A protein surface that mixes exposed nonpolar groups with charged side chains sets a binder two tasks: it must cover the nonpolar groups, and it must offer partners to any charges it shields from water. The site considered here, on a thioredoxin domain-containing protein from Debaryomycetaceae, is such a surface, and the binder is a 121-residue nanobody. All structures and effects on binding are computed, not measured.

Target sequence: MFVRTSLAKSIYPTRSYSVWNWFRGWARAPPMQHLVYPPPHSQFTTGNRIIDTWITETSELYPYLAVKQPLLLNFTYATEKDNKITQHLFDILSQQEKYPLKEDVYLVNILCDSQGGRELMMEYCVGSHIPCLVVLKKQLVVKTFPLDEEKHGEQDIIEMLKQI

Starting nanobody: QVQLVESGGGLVQPGGSLRLSCAASGIFDLIEFMGWYRQAPGKQRELVARSDSEGDTAYADSVKGRFTISRDNDKSTVYLQMNSLKPEDTAVYYCNIIYPDPETNRWKRSWGQGTQVTVSS

Computed backbone of the complex, before any changes:
């Protein structure tokens, strides 16, 4: 069983306390992580599925490897900057007017700052450029898209998805 | 405890054939995926072929038409027939299974120890 309270606990009280700065010897606190979620599936005008569970353990991905549709893995640190990309993905996949494909897909968010996230980055050959969108068909990597919130807006991501 | 026993690796000349097998033992209701990964020196481990519980198969582009995966669900065994072998197929080949554990309702993955395949003249 995964308990989200342990992640939230480590984010809020310990990160703001001066003891962390003392241990690291650094001048600045690291960027805060904030998990974001798609609109409820009932509001989707597409047949796409966005999985609500943020993957932090590798085995949490395994049920979704069984889907017949392409599986999109969004590798992200869930920082404010990274979440601009994640929100674009949510908007594109939930809205038929924006979604460029006829085939439905699944999207799973993977938290790179987690044990499962680090293991999956190694498995799917995701380098240091995060966020990164990896596309699986029948468990095989068919595309890898490094993404950057300053370079890739919503339309850029739409054009990338057309290549699936 | 789940154990995977691999066999069939070895040294062959280019153009040769090998047949790998992997028998899984343990408590299973159903093994959803049985497959083969490989790892060449200095490279990441990659999925070569997989078969789901319904017999649907998929292959990496580098091996399509040359490798054939098959499985025997009654024996919990997966096979990889490797034909027209090339030097670039040289790697350690790992058996892999993915299965739901009925006792915990969690999905699990298990790996074999690996078997060396060397293709060289």
């Amino acid at each position: 069983m995964f308990v989200r309270t342990s992640l939230a606990k480590s984010i809020y009280p310990t990160r703001s306390y001066s003891v962390w700065n003392w241990f690291r010897g650094w001048a600045r606190a690291p960027p805060m992580q904030h998990l974001v979620y798609p609109p409820p599936h009932s509001q989707f005008t597409t047949g796409n599925r966005i999985i609500d569970t943020w993957i932090t353990e590798t085995s949490e991905l395994y049920p979704y490897l069984a889907v017949k549709q392409p599986l999109l893995l969004n590798f992200t640190y869930a920082t404010e900057k990274d979440n601009k990309i994640t929100q674009h993905l949510f908007d594109i996949l939930s809205q038929q007017e924006k979604y460029p494909l006829k085939e439905d897909v699944y999207l799973v968010n993977i938290l790179c700052d987690s044990q499962g996230g680090r293991e999956l980055m190694m498995e799917y050959c995701v380098g240091s450029h995060i966020p990164c969108l990896v596309v699986l068909k029948k468990q095989l990597v068919v595309k890898t898209f490094p993404l950057d919130e300053e370079k890739h807006g919503e339309q850029d991501i739409i054009e990338m998805l057309k290549q699936i | 405890q789940v154990q995977l026993v691999e066999s069939g690796g070895g040294l062959v000349q280019p153009g040769g054939s090998l047949r790998l097998s992997c028998a899984a033992s343990g408590i299973f209701d159903l093994i959803e995926f049985m497959g083969w990964y490989r790892q060449a020196p200095g490279k990441q481990r990659e999925l070569v072929a997989r078969s789901d519980s319904e017999g649907d198969t998929a292959y990496a582009d580098s091996v399509k038409g040359r490798f054939t995966i098959s499985r025997d669900n009654d024996k919990s065994t997966v096979y990889l027939q490797m034909n027209s072998l090339k030097p670039e197929d040289t790697a350690v080949y790992y058996c892999n299974i993915i299965y739901p554990d009925p006792e915990t309702n969690r999905w699990k993955r298990s790996w074999g120890q690996g078997t060396q395949v060397t293709v060289s003249s």

Residues are numbered sequentially along each chain, without an antibody numbering scheme. In the starting model, the nanobody's CDR3 loop places Ile98, Trp107 and Arg109 against target Tyr62, while Phe33 of CDR1 covers target Leu65, Ala66 and Gln139. CDR2 meets target Lys68 and Lys138, and framework Leu47 rests on target Gln139 and Leu140. Each mutant is made from, and compared with, the current lead, which at first is this design.

Arg50Ser, in CDR2, is expected to reduce affinity, and the starting design remains the lead. The arginine lies against target Lys138 and hydrogen-bonds to its backbone. Serine keeps a hydrogen bond but loses the packing. Nearby, binder Asp56 switches its salt bridge from Lys138 to Lys68, while binder Ile98 gains contact with target Leu65. The looser hold on Lys138 probably outweighs these gains.

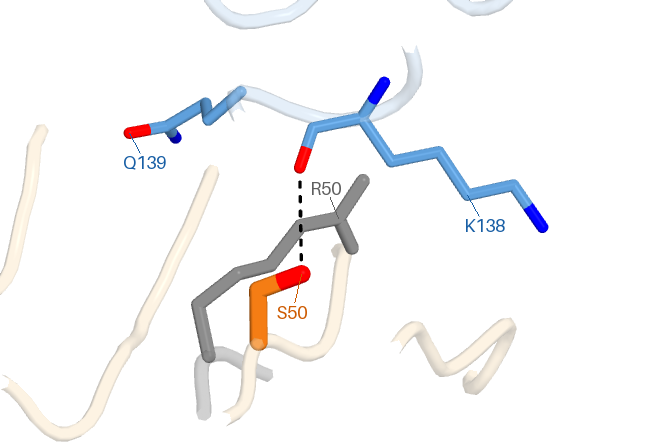
Arg50Ser beside target Lys138 and Gln139, with the old side chain gray, the new one orange and target residues blue. Dashes in these pictures mark polar contacts in a single prediction; some don't hold up in repeat predictions, and the text doesn't count them.

The CDR3 mutation Trp107Phe is expected to reduce affinity greatly and is not kept. Tryptophan spreads its two fused rings over target Tyr62 and Pro63. With phenylalanine, the nanobody can no longer be placed reliably on the target. An aromatic ring alone is apparently insufficient, perhaps because covering both residues takes the breadth of an indole.

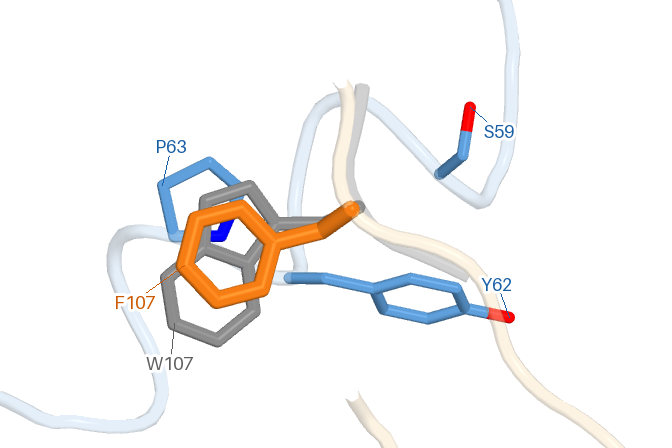
Trp107Phe with target Ser59, Tyr62 and Pro63.

Leu30Tyr + Glu103Leu + Lys108Tyr is expected to enhance affinity, and this mutant becomes the current lead. Position 30 in CDR1 and position 103 in CDR3 make no consistent contact with the target before or after mutation. Position 108 only grazes target Tyr62, whether as lysine or tyrosine. These contacts do not explain the gain, and none of the mutations can be credited individually. All three are carried forward.

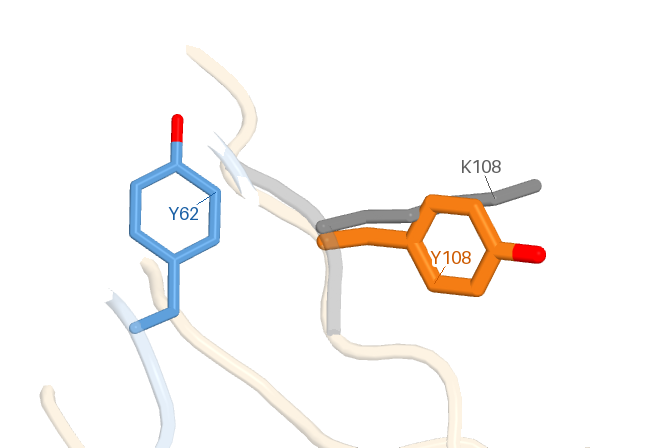
Lys108Tyr next to target Tyr62.

A large reduction in affinity is expected from Glu32Ile + Arg50Phe + Trp107Ile, so the lead stands. In the lead, Glu32 touches target Ala66, Arg50 holds target Lys138, and Trp107 covers target Tyr62 and Pro63. The mutant has no well-defined binding orientation. Loss of the indole is a plausible cause, given Trp107Phe, but all three CDRs change at once and their effects cannot be separated.

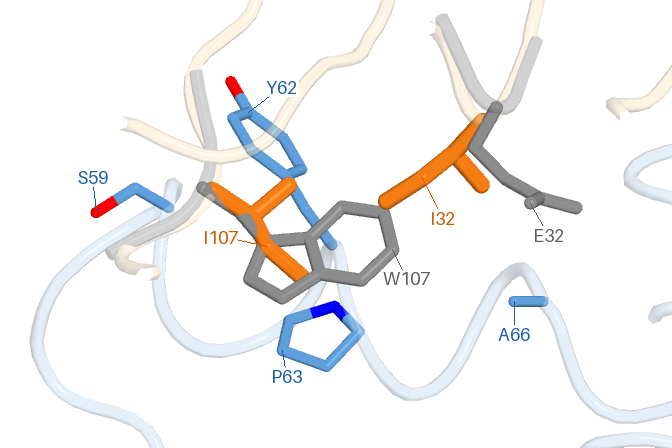
Trp107Ile and Glu32Ile superimposed on the earlier design's pose, with target Ser59, Tyr62, Pro63 and Ala66.

Glu54Asp is expected to leave affinity essentially unchanged, and the lead keeps its glutamate. Both acids form a salt bridge from CDR2 to target Lys68. Aspartate is shorter by one methylene group, a difference that the long, flexible lysine can probably absorb.

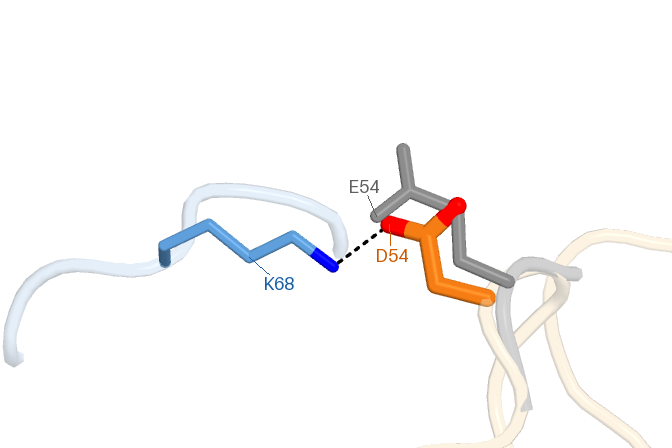
Glu54Asp and target Lys68.

Within CDR3, Asn105Gly + Tyr108Gly + Arg109Gln is expected to reduce affinity sharply and is set aside. Asn105 has no regular partner on the target, and Tyr108 only brushes it. Arg109, however, lies against target Tyr62, hydrogen-bonds to it and forms a salt bridge with target Glu123. No dependable complex is predicted for the mutant. Glutamine lacks the charge for that bridge, and two glycines may loosen the loop; either could contribute.

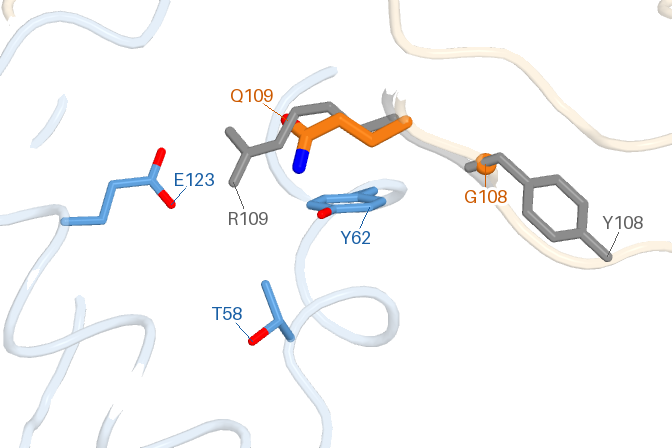
Arg109Gln and Tyr108Gly overlaid on the earlier design's pose, with target Thr58, Tyr62 and Glu123.

Trp107Asn is expected to reduce affinity greatly, so tryptophan stays. A small polar amide replaces the broad ring system on target Tyr62 and Pro63, and the nanobody's placement becomes uncertain. Together with the phenylalanine result, this suggests that the tyrosine and proline rings need a large, flat partner.

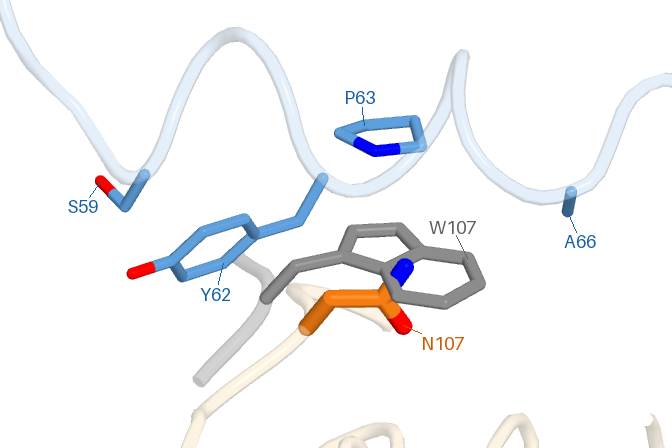
Trp107Asn laid onto the earlier design's pose, near target Ser59, Tyr62, Pro63 and Ala66.

For Phe33Gln, in CDR1, the expected result is a steep reduction in affinity, and the mutation is dropped. Phenylalanine packs against target Leu65, Ala66 and Gln139. Glutamine instead hydrogen-bonds to Gln139 and to the backbone of Leu65. Binder Arg50 gains contact with Gln139, but binder Ile98 shifts from target Tyr62 to Leu65, and binder Asp52 loses its salt bridge to target Lys68. The new hydrogen bonds largely replace bonds to water, so they probably cannot repay the lost nonpolar packing.

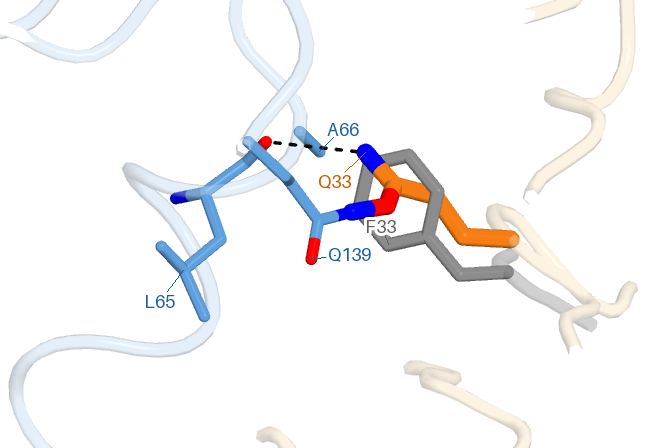
Phe33Gln with target Leu65, Ala66 and Gln139.

Arg109Tyr is expected to reduce affinity severely and is not retained. Arginine engages both Tyr62 and Glu123 on the target, whereas the mutant yields no trustworthy binding geometry. Tyrosine could in principle pack and donate a hydrogen bond, but it offers the glutamate no positive charge. This single mutation shows that Arg109 matters in the model, probably through both charge and reach.

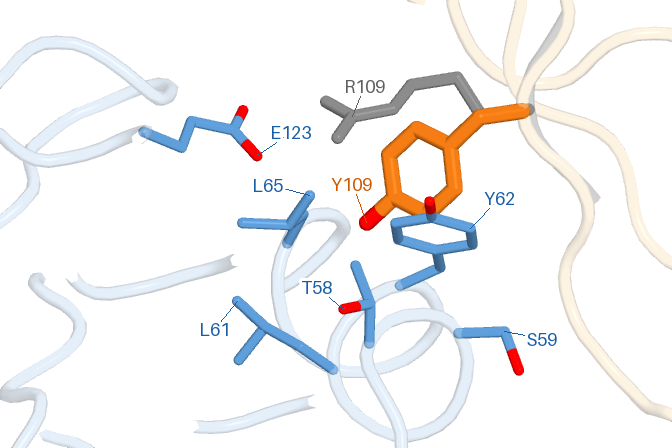
Arg109Tyr superimposed on the earlier design's pose, with target Thr58, Ser59, Leu61, Tyr62, Leu65 and Glu123.

Phe33Leu is expected to enhance affinity and joins the current lead. Leucine keeps the contacts with target Leu65, Ala66 and Gln139. In addition, binder Arg50 now packs against and hydrogen-bonds to Gln139, and framework Gln44 gains a hydrogen bond to the backbone of target Met122. A reasonable inference is that the smaller side chain lets the surrounding surfaces settle together while, unlike glutamine, keeping the patch nonpolar.

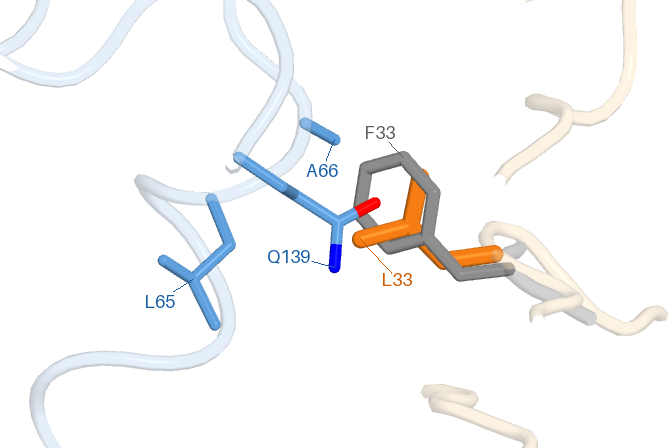
Phe33Leu with target Leu65, Ala66 and Gln139.

Affinity is expected to fall greatly with Leu33Asp + Asp56Ile + Ile98Leu, and the lead is unchanged. In the lead, Leu33 covers the patch around target Leu65, Asp56 pairs with both target Lys68 and Lys138, and Ile98 touches target Tyr62. The mutant cannot be positioned with confidence. It puts a charge where nonpolar packing was, removes a charge that faced two lysines and alters the branching beside Tyr62. Any of these could be responsible.

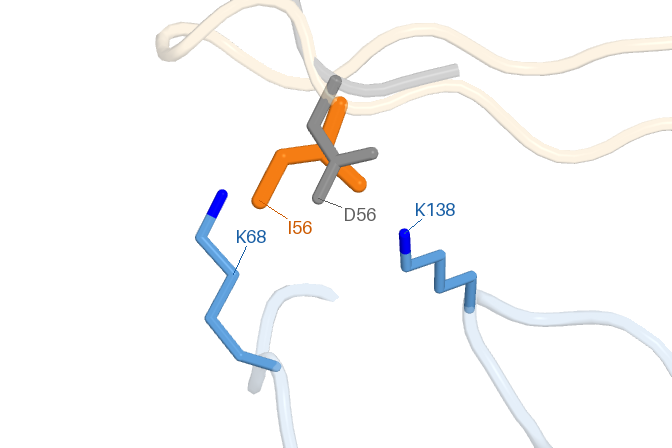
Asp56Ile overlaid on the earlier design's pose, with target Lys68 and Lys138.

Asp56Tyr alone is expected to reduce affinity greatly, so aspartate is kept. Tyrosine still lies against target Lys138, but the salt bridges to that residue and to Lys68 are gone. Binder Asp52 also loses its bridge to Lys68, and binder Gln44 its hydrogen bond to target Met122. Packing appears to be a poor substitute for negative charge between these lysines.

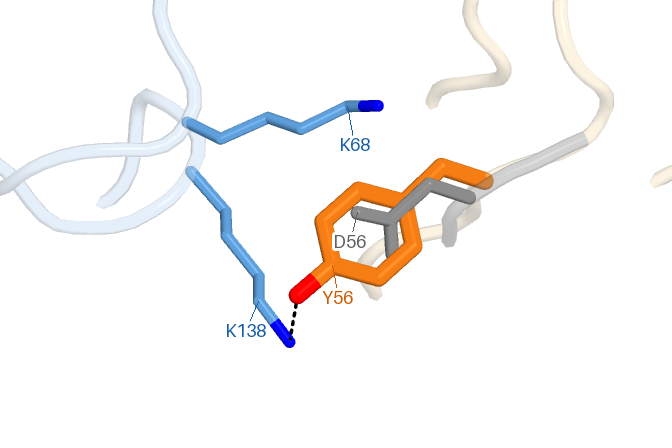
Asp56Tyr with target Lys68 and Lys138.

Tyr59Met + Trp107Ala + Arg109Trp is expected to reduce affinity by a wide margin and is discarded. The nanobody adopts a different pose. Position 107 leaves target Tyr62 and Pro63, and the alanine touches target Arg118 and makes a backbone hydrogen bond to target Tyr77. Position 109 leaves Tyr62 and Glu123, and its tryptophan lies against target Met121, Val126, Gly127 and Ser128, hydrogen-bonding to the Gly127 backbone. Position 59 loses a marginal contact with target Leu140. The new contacts probably reflect a binder displaced by the loss of its CDR3 anchors.

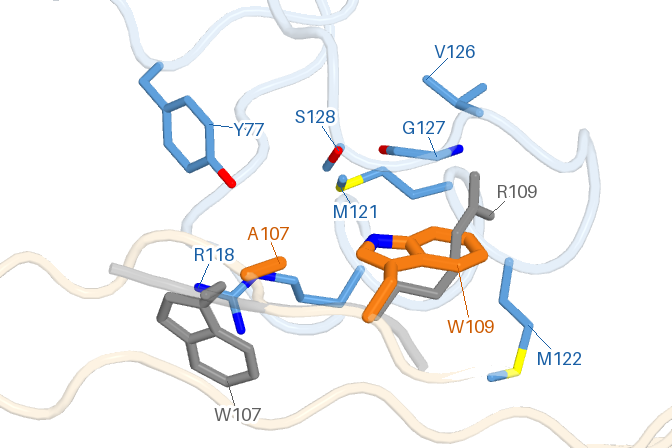
Arg109Trp and Trp107Ala, with the old binder laid onto the new pose, near target Tyr77, Arg118, Met121, Met122, Val126, Gly127 and Ser128.

With Glu32Gln, no appreciable change in affinity is expected, and the lead retains glutamate. The acid touches target Ala66, whereas the amide makes no persistent contact. That small piece of packing, which involves no charge pairing, seems to contribute little.

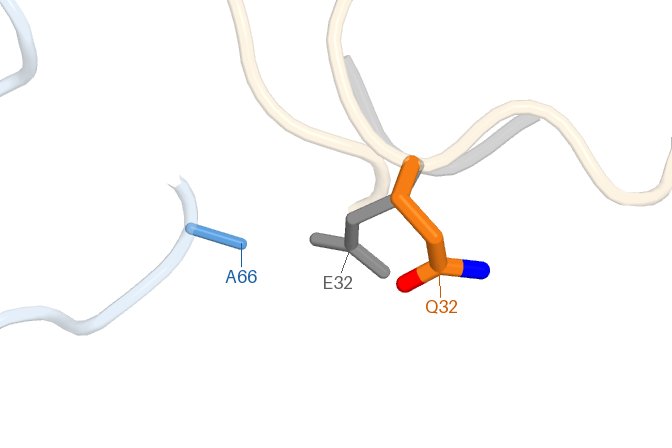
Glu32Gln beside target Ala66.

Arg106Gln is expected to be about neutral for affinity and is not adopted. Although Arg106 forms a salt bridge with target Glu57 in the starting model, in the current lead it only skims target Ser59. Glutamine has no lasting contact at all. Unlike Arg109 in the same loop, this arginine appears peripheral.

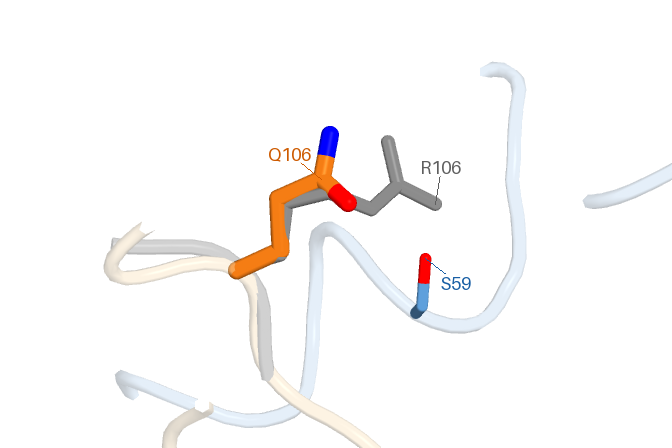
Arg106Gln beside target Ser59.

Leu33His is expected to reduce affinity strongly, and leucine stays. The lead's packing against target Leu65, Ala66 and Gln139 gives way to a complex too uncertain to interpret. Histidine is aromatic like the original phenylalanine, but its ring nitrogens need polar partners. As with glutamine, polarity is the likely liability.

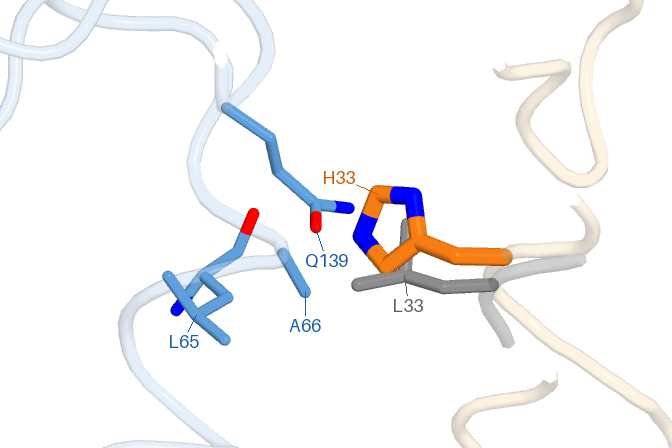
Leu33His with target Leu65, Ala66 and Gln139.

The best design overall carries Leu30Tyr + Phe33Leu + Glu103Leu + Lys108Tyr, which together are expected to enhance affinity greatly over the starting nanobody.

Final sequence: QVQLVESGGGLVQPGGSLRLSCAASGIFDYIELMGWYRQAPGKQRELVARSDSEGDTAYADSVKGRFTISRDNDKSTVYLQMNSLKPEDTAVYYCNIIYPDPLTNRWYRSWGQGTQVTVSS

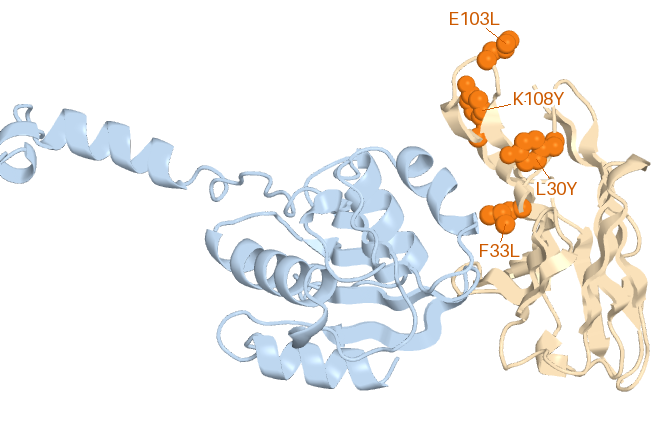
The final complex, with the target pale blue, the binder pale orange and side chains that differ from the start as orange spheres.

For this target, the predictions favor a binder that surrounds Tyr62. Tryptophan at binder position 107 covers that ring and Pro63, arginine at 109 links it to Glu123, and Ile98 packs alongside. At binder position 33, facing Leu65, Ala66 and Gln139, they favor a nonpolar side chain, with leucine preferred to phenylalanine. Opposite target Lys68 and Lys138, they favor an acidic CDR2, with aspartate at 56 and either acid at 54 beside the unvaried Asp52, together with arginine over serine at 50.

Binder positions 32 and 106 accept glutamine with little predicted effect. The changes to avoid are a smaller side chain at 107, a polar one at 33, and loss of the charge at 56 or 109. New hydrogen bonds or added aromatic surface are not predicted to make up for those losses.